# Substitutions in a minibinder against a Bradyrhizobium aldolase/epimerase domain

The binder covers an exposed β-strand and a neighboring loop of hydrophobic and charged residues on its target, a dihydroneopterin aldolase/epimerase domain-containing protein from Bradyrhizobium. All structures and outcomes here are computed predictions, unverified by measurement.

Target sequence: MLKEALMNIMQPDNVIVKLRNVVVEASCGIHPWEQFPQRPNKLSIDVTLFAPLDKRRLKDFGYVDYDHIRTFLKSFPSRPHTPLLETLLDEIVDQCFVDKRVEACSVSILKLNIFNETEAAGVEVFRTRAQWK

Starting binder: GQPYPIIESISVRRDGALWLVRMRLRDRKTGGKRPPLDFFVATRAQADELAAFKREKKRELEAQ

In silico complex, binder last:
Amino acid sequence: MLKEALMNIMQPDNVIVKLRNVVVEASCGIHPWEQFPQRPNKLSIDVTLFAPLDKRRLKDFGYVDYDHIRTFLKSFPSRPHTPLLETLLDEIVDQCFVDKRVEACSVSILKLNIFNETEAAGVEVFRTRAQWK
Amino acid sequence: GQPYPIIESISVRRDGALWLVRMRLRDRKTGGKRPPLDFFVATRAQADELAAFKREKKRELEAQ
């Protein structure tokens, strides 16, 4: 599914950059048990960036996007309580588009071990720069 | 920007219809492992070229 979507939108001169499984704690959620600050949710976050493959910049391509986004995600434990994952997701999308080379992104946020019958539940979006405000 | 992380290794492999270039990274301040940075490109030639440039970057950083 994700590979098929990537192939459908990938241009011959593009690259897909993935930052996988960034695990952070965050105070988030609307359920009563999620309102206790001593028990934040553990989130697994995946970020996928779609950008042109610029041969003149190949040595440096991607590293700035990775550190900037990773640094933003690592700040999540210090955030005030955020009821909806969609709010966090929108903010991560904003960070993806800081680098003007990024033409599209996919962001996934999963709460780990929240239900007995599943290992994770969460939200995922795909956004192009045109769809982003 | 941010200082470049330590590039531990770069690998190239086929991943379905695409080619994966994986950069394994360590934190420059602590030396601890970071999640890898993955690049998917359409062709083997693009993957080999990207990997060669990243290996050059790795050598450049090690000379600092």

The binder's third strand pairs with the target backbone at I16 and K18, while its helix lies against target K55, L58 and K59. Each mutant is compared with the parent, the best design so far.

## 1. K54L

Checked in silico, K54L looks like a large downgrade. In the parent, helix residue K54 hydrogen-bonds to the backbone of target L58, K59 and F61. With leucine, no reliable bound arrangement emerges, probably because a hydrocarbon side chain cannot supply those bonds. K54 stays.

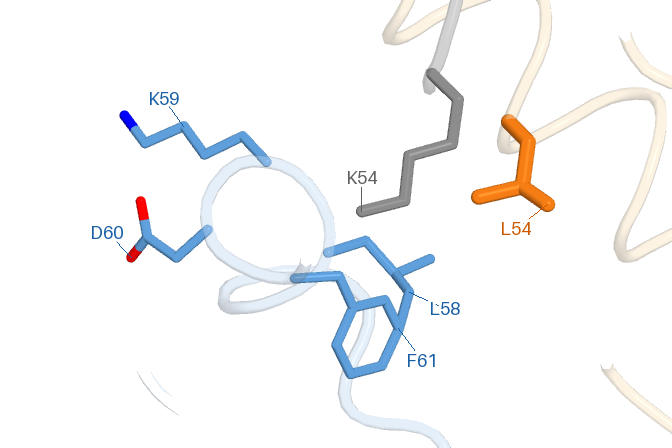
K54L beside target L58, K59, D60 and F61, with the old side chain gray, the new one orange and target residues blue. Dashes in these pictures mark polar contacts in a single prediction; some don't hold up in repeat predictions, and the text doesn't count them.

## 2. D15P

The model suggests that D15P lowers affinity. The binder's first strand loses its salt bridge to target K3, and contacts elsewhere with target M7 and L58 disappear. Proline may also distort the strand. The parent is kept.

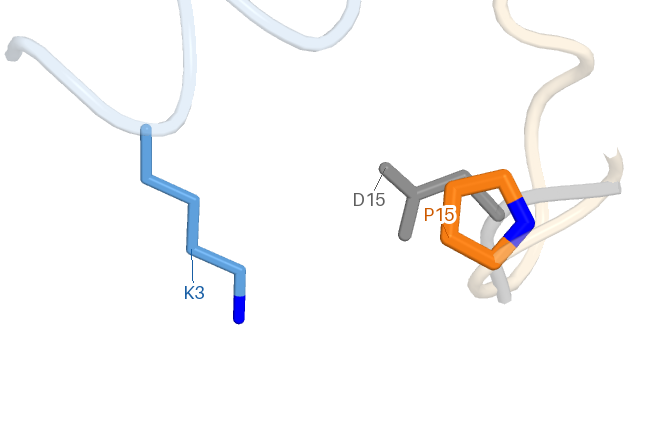
D15P with target K3.

## 3. D15H/R22H

With D15H/R22H in place, the modelled binder underperforms the parent. H22 eases a like-charge approach to target R20, but H15 gives up the salt bridge to target K3. The same contacts with target M7 and L58 vanish as with proline, hinting at a shared cause, though neither histidine is tested alone. Both are dropped.

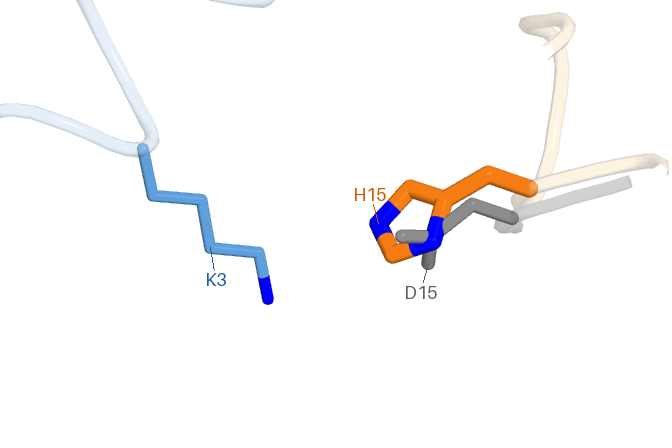
D15H with target K3.

## 4. Q46E

Mutant Q46E shows enhanced predicted binding. This helix position still touches target L53, but its hydrogen bond moves from the backbone of target P12 to that of D13, and binder A42 settles against target M10 and Q11. The new fit apparently outweighs the nearby negative charge of D13 and lost contacts with target K3, M7 and Y66. Q46E is carried forward.

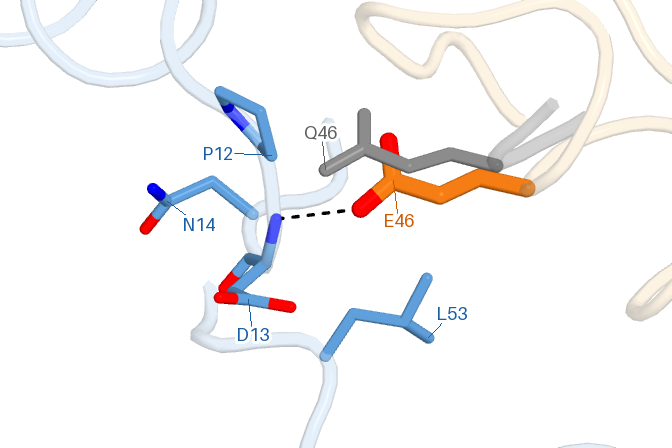
Q46E among target P12, D13, N14 and L53.

## 5. D27G

The binder with D27G is predicted to underperform the parent. Neither residue at this loop position holds a lasting contact with the target, so the contacts do not explain the result. D27 stays.

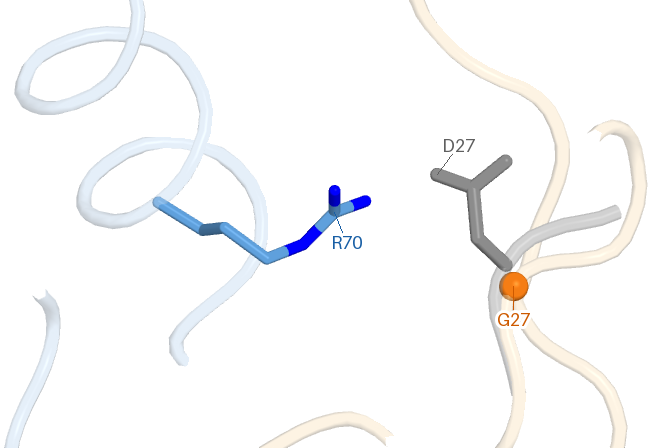
D27G with target R70.

## 6. F53A

The expected effect of F53A is stronger binding. Alanine keeps the helix against target L58 and K59, while binder Y4, P5 and I7 gain contact with target F61. Removing the bulky ring may let the binder close around that aromatic side chain. F53A joins Q46E in the parent.

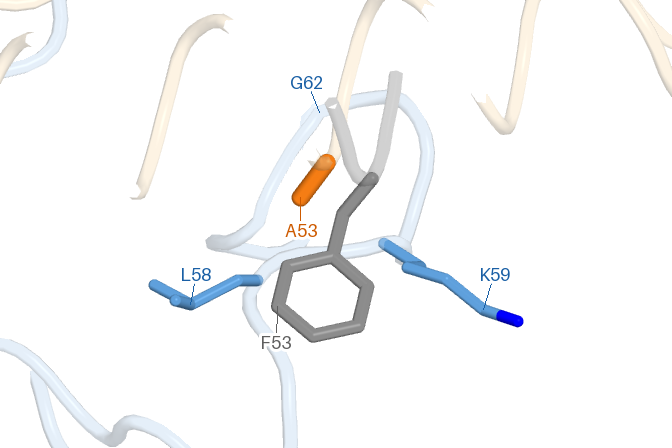
F53A beside target L58, K59 and G62.

## 7. A42S

In silico, A42S looks like a downgrade. The loop residue trades packing against target Q11 for a hydrogen bond to the backbone of target P12. Binder E46 loses its hold on target P12 and D13, so the hydroxyl may displace a more useful interaction. The salt bridge from binder E56 to target K59 also goes. A42 stays.

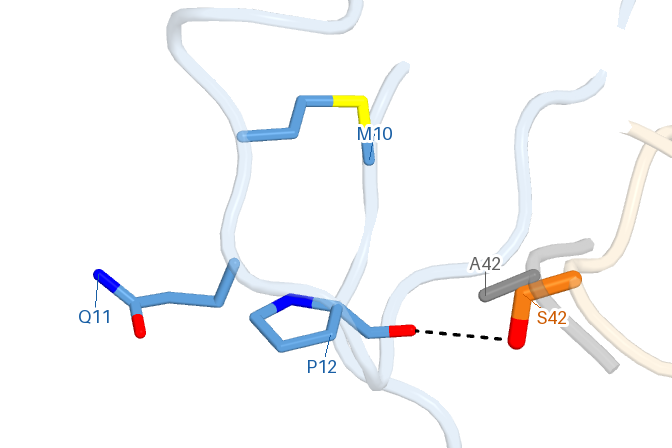
A42S near target M10, Q11 and P12.

## 8. Y4R/L18K

The model suggests that Y4R/L18K leaves affinity lower than before. Loop position 4 still touches target F61, while position 18, on the second strand, shifts from target M10 to I16. Binder E46 again lets go of target P12 and D13. The cost cannot be assigned to either substitution, and neither is kept.

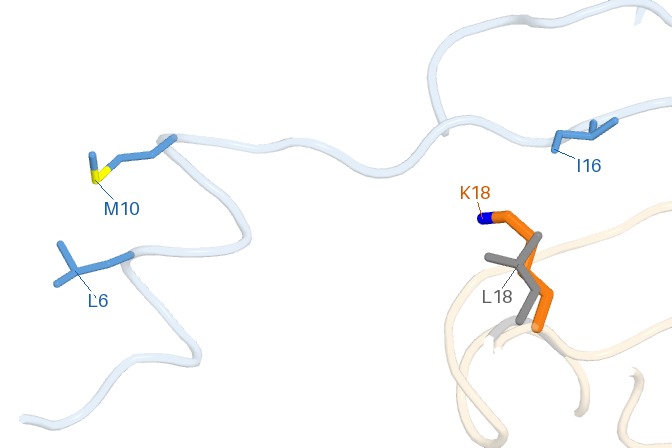
L18K with target L6, M10 and I16.

## 9. F40W

With F40W in place, predicted binding falls below the parent's. Tryptophan preserves the third strand's backbone pairing with target I16 and its packing against I16 and K18, and also reaches target M7. These contacts do not explain the decline; the larger ring may simply fit less comfortably. The parent is unchanged.

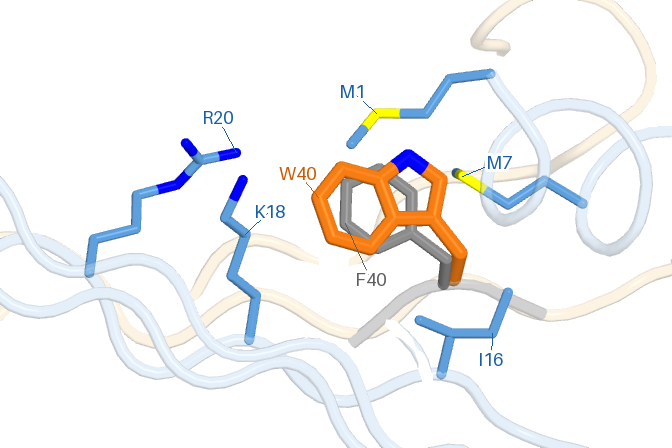
F40W amid target M1, M7, I16, K18 and R20.

## 10. F39N

Mutant F39N shows sharply diminished binding in the model. The parent's phenylalanine extends from the third strand to target V15, V17 and G62, whereas asparagine reaches only V15. Binder K54 also loses hydrogen bonds to the backbone of target L58 and D60. A short polar group probably underfills this hydrophobic site and loosens the adjoining loop. F39 stays.

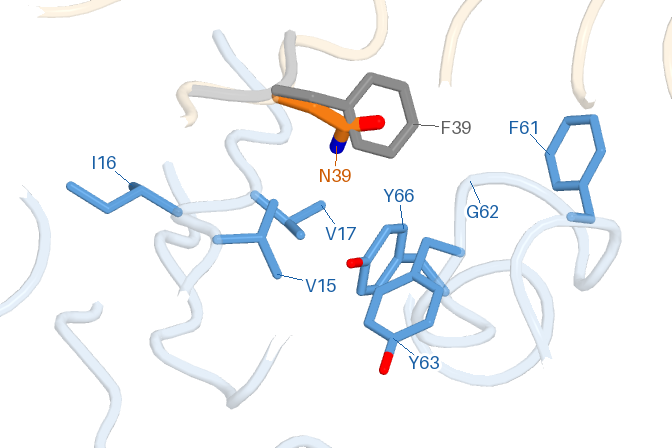
F39N with target V15, I16, V17, F61, G62, Y63 and Y66.

## 11. Y4E

The binder with Y4E is predicted to roughly match the parent. Tyrosine rests against target F61 and glutamate only grazes it, suggesting that this particular contact contributes little. Without a clear gain, Y4 stays.

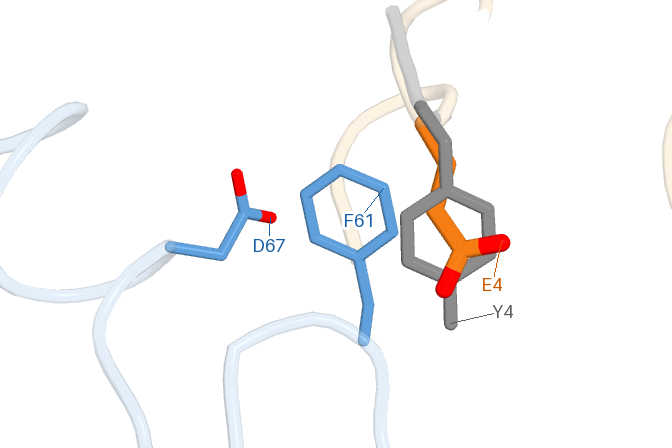
Y4E near target F61 and D67.

## 12. F40M

The computed effect of F40M is weaker binding. Methionine retains backbone pairing and packing with target I16 but no longer covers target K18. A flexible, unbranched chain may sit less well on this strand, despite new contacts from binder L37 and F39 to target F61 and Y63, respectively. The substitution is dropped.

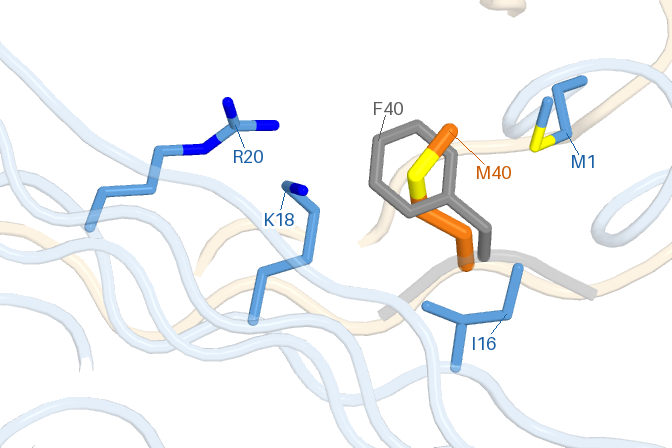
F40M with target M1, I16, K18 and R20.

## 13. F39Y

Checked computationally, F39Y looks like a downgrade. The ring still meets target V15 and V17 but loses G62, and binder L37 separates from target L19. As with asparagine, the site seems to disfavor added polarity, and the hydroxyl may also lack room. F39 stays.

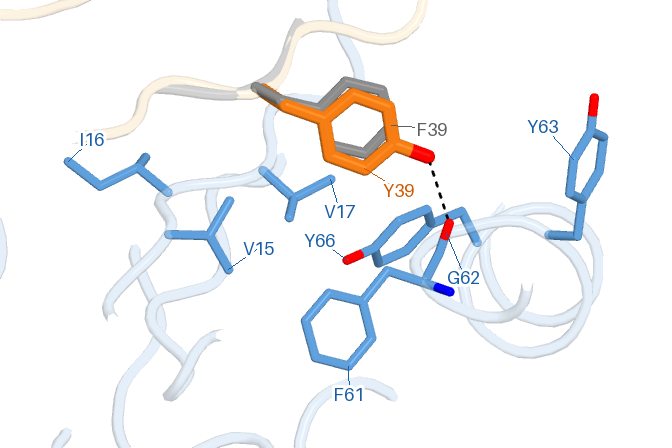
F39Y with target V15, I16, V17, F61, G62, Y63 and Y66.

## 14. R34I/F40L

The model suggests that R34I/F40L raises affinity. In the loop, I34 gives up a hydrogen bond to target Y66 but removes a positive charge beside target R70, which it now only brushes. L40 keeps the strand pairing and covers both target I16 and K18, while binder L37 gains target F61. Reduced repulsion, a better strand fit or both could be responsible. The pair is carried forward.

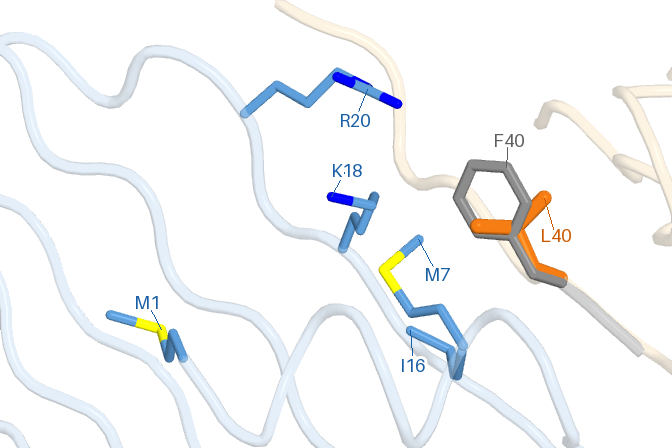
F40L amid target M1, M7, I16, K18 and R20.

## 15. E49L

With E49L in place, the binder is expected to underperform the parent. Glutamate on the helix lies along target K55 and forms a salt bridge with it, whereas leucine only skims target L58. Losing the charge pair is the likely cost. E49 stays.

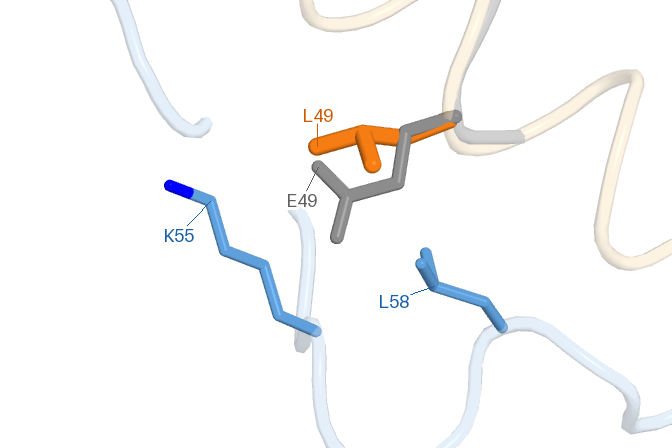
E49L beside target K55 and L58.

## 16. K57I/E60K

Mutant K57I/E60K shows greatly diminished predicted binding. In the parent's helix, K57 lightly touches target K59 and F61, and E60 forms a salt bridge with target K59. Neither replacement maintains a contact, and packing elsewhere against target R20, L58 and F61 is lost. Charge reversal near target K59 is a plausible cause, though it is not isolated. Neither substitution is kept.

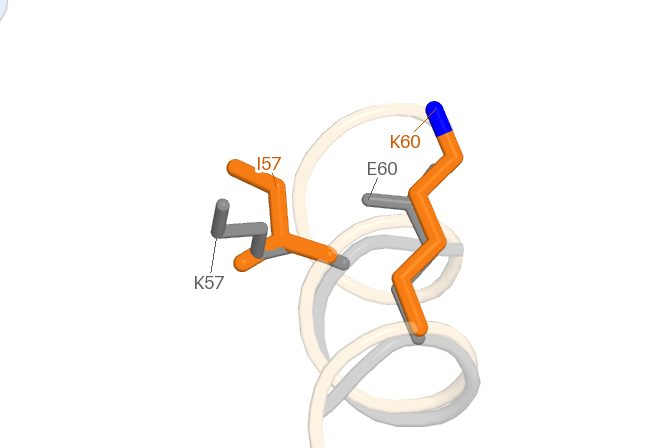
K57I/E60K with the old binder overlaid on the new pose and no target residue near enough to draw.

## The resulting design

The best design carries R34I/F40L/Q46E/F53A. It is predicted to bind far better than the start, with a confidently modelled interface.

Final binder: GQPYPIIESISVRRDGALWLVRMRLRDRKTGGKIPPLDFLVATRAEADELAAAKREKKRELEAQ

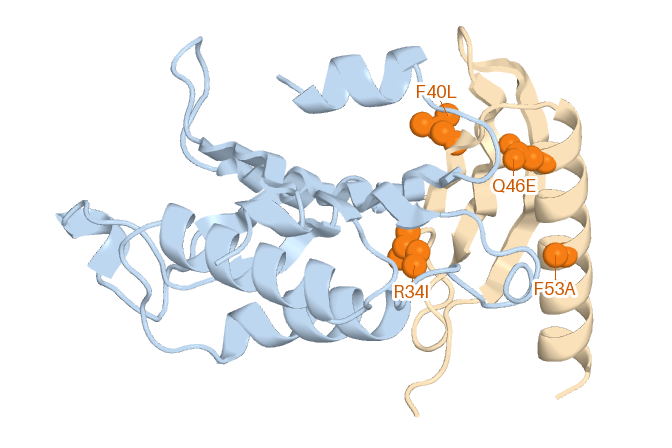
The whole final complex, with the target pale blue, the binder pale orange and the side chains changed from the start as orange spheres.

## What this target wants from a binder

The predictions favor a strand whose positions 38 and 40 pair with the backbone of target K18 and I16. Binder position 39 does best with phenylalanine against target V15 and V17. Position 40 suits a hydrophobic side chain covering both target I16 and K18 without tryptophan's bulk; leucine serves well, at least alongside isoleucine at 34.

On the binder's helix, the predictions favor lysine at 54 to bond with the target loop's backbone, glutamate at 46 against target P12 and D13, and acidic residues facing target K55 and K59. A small residue at 53 appears to help binder side chains gather around target F61.

The predictions disfavor polar groups at binder positions 39 and 42, hydrophobic replacements for binder K54 or E49, and probably positive charge facing target K59. An added contact is no assurance of a gain, especially when it displaces existing ones.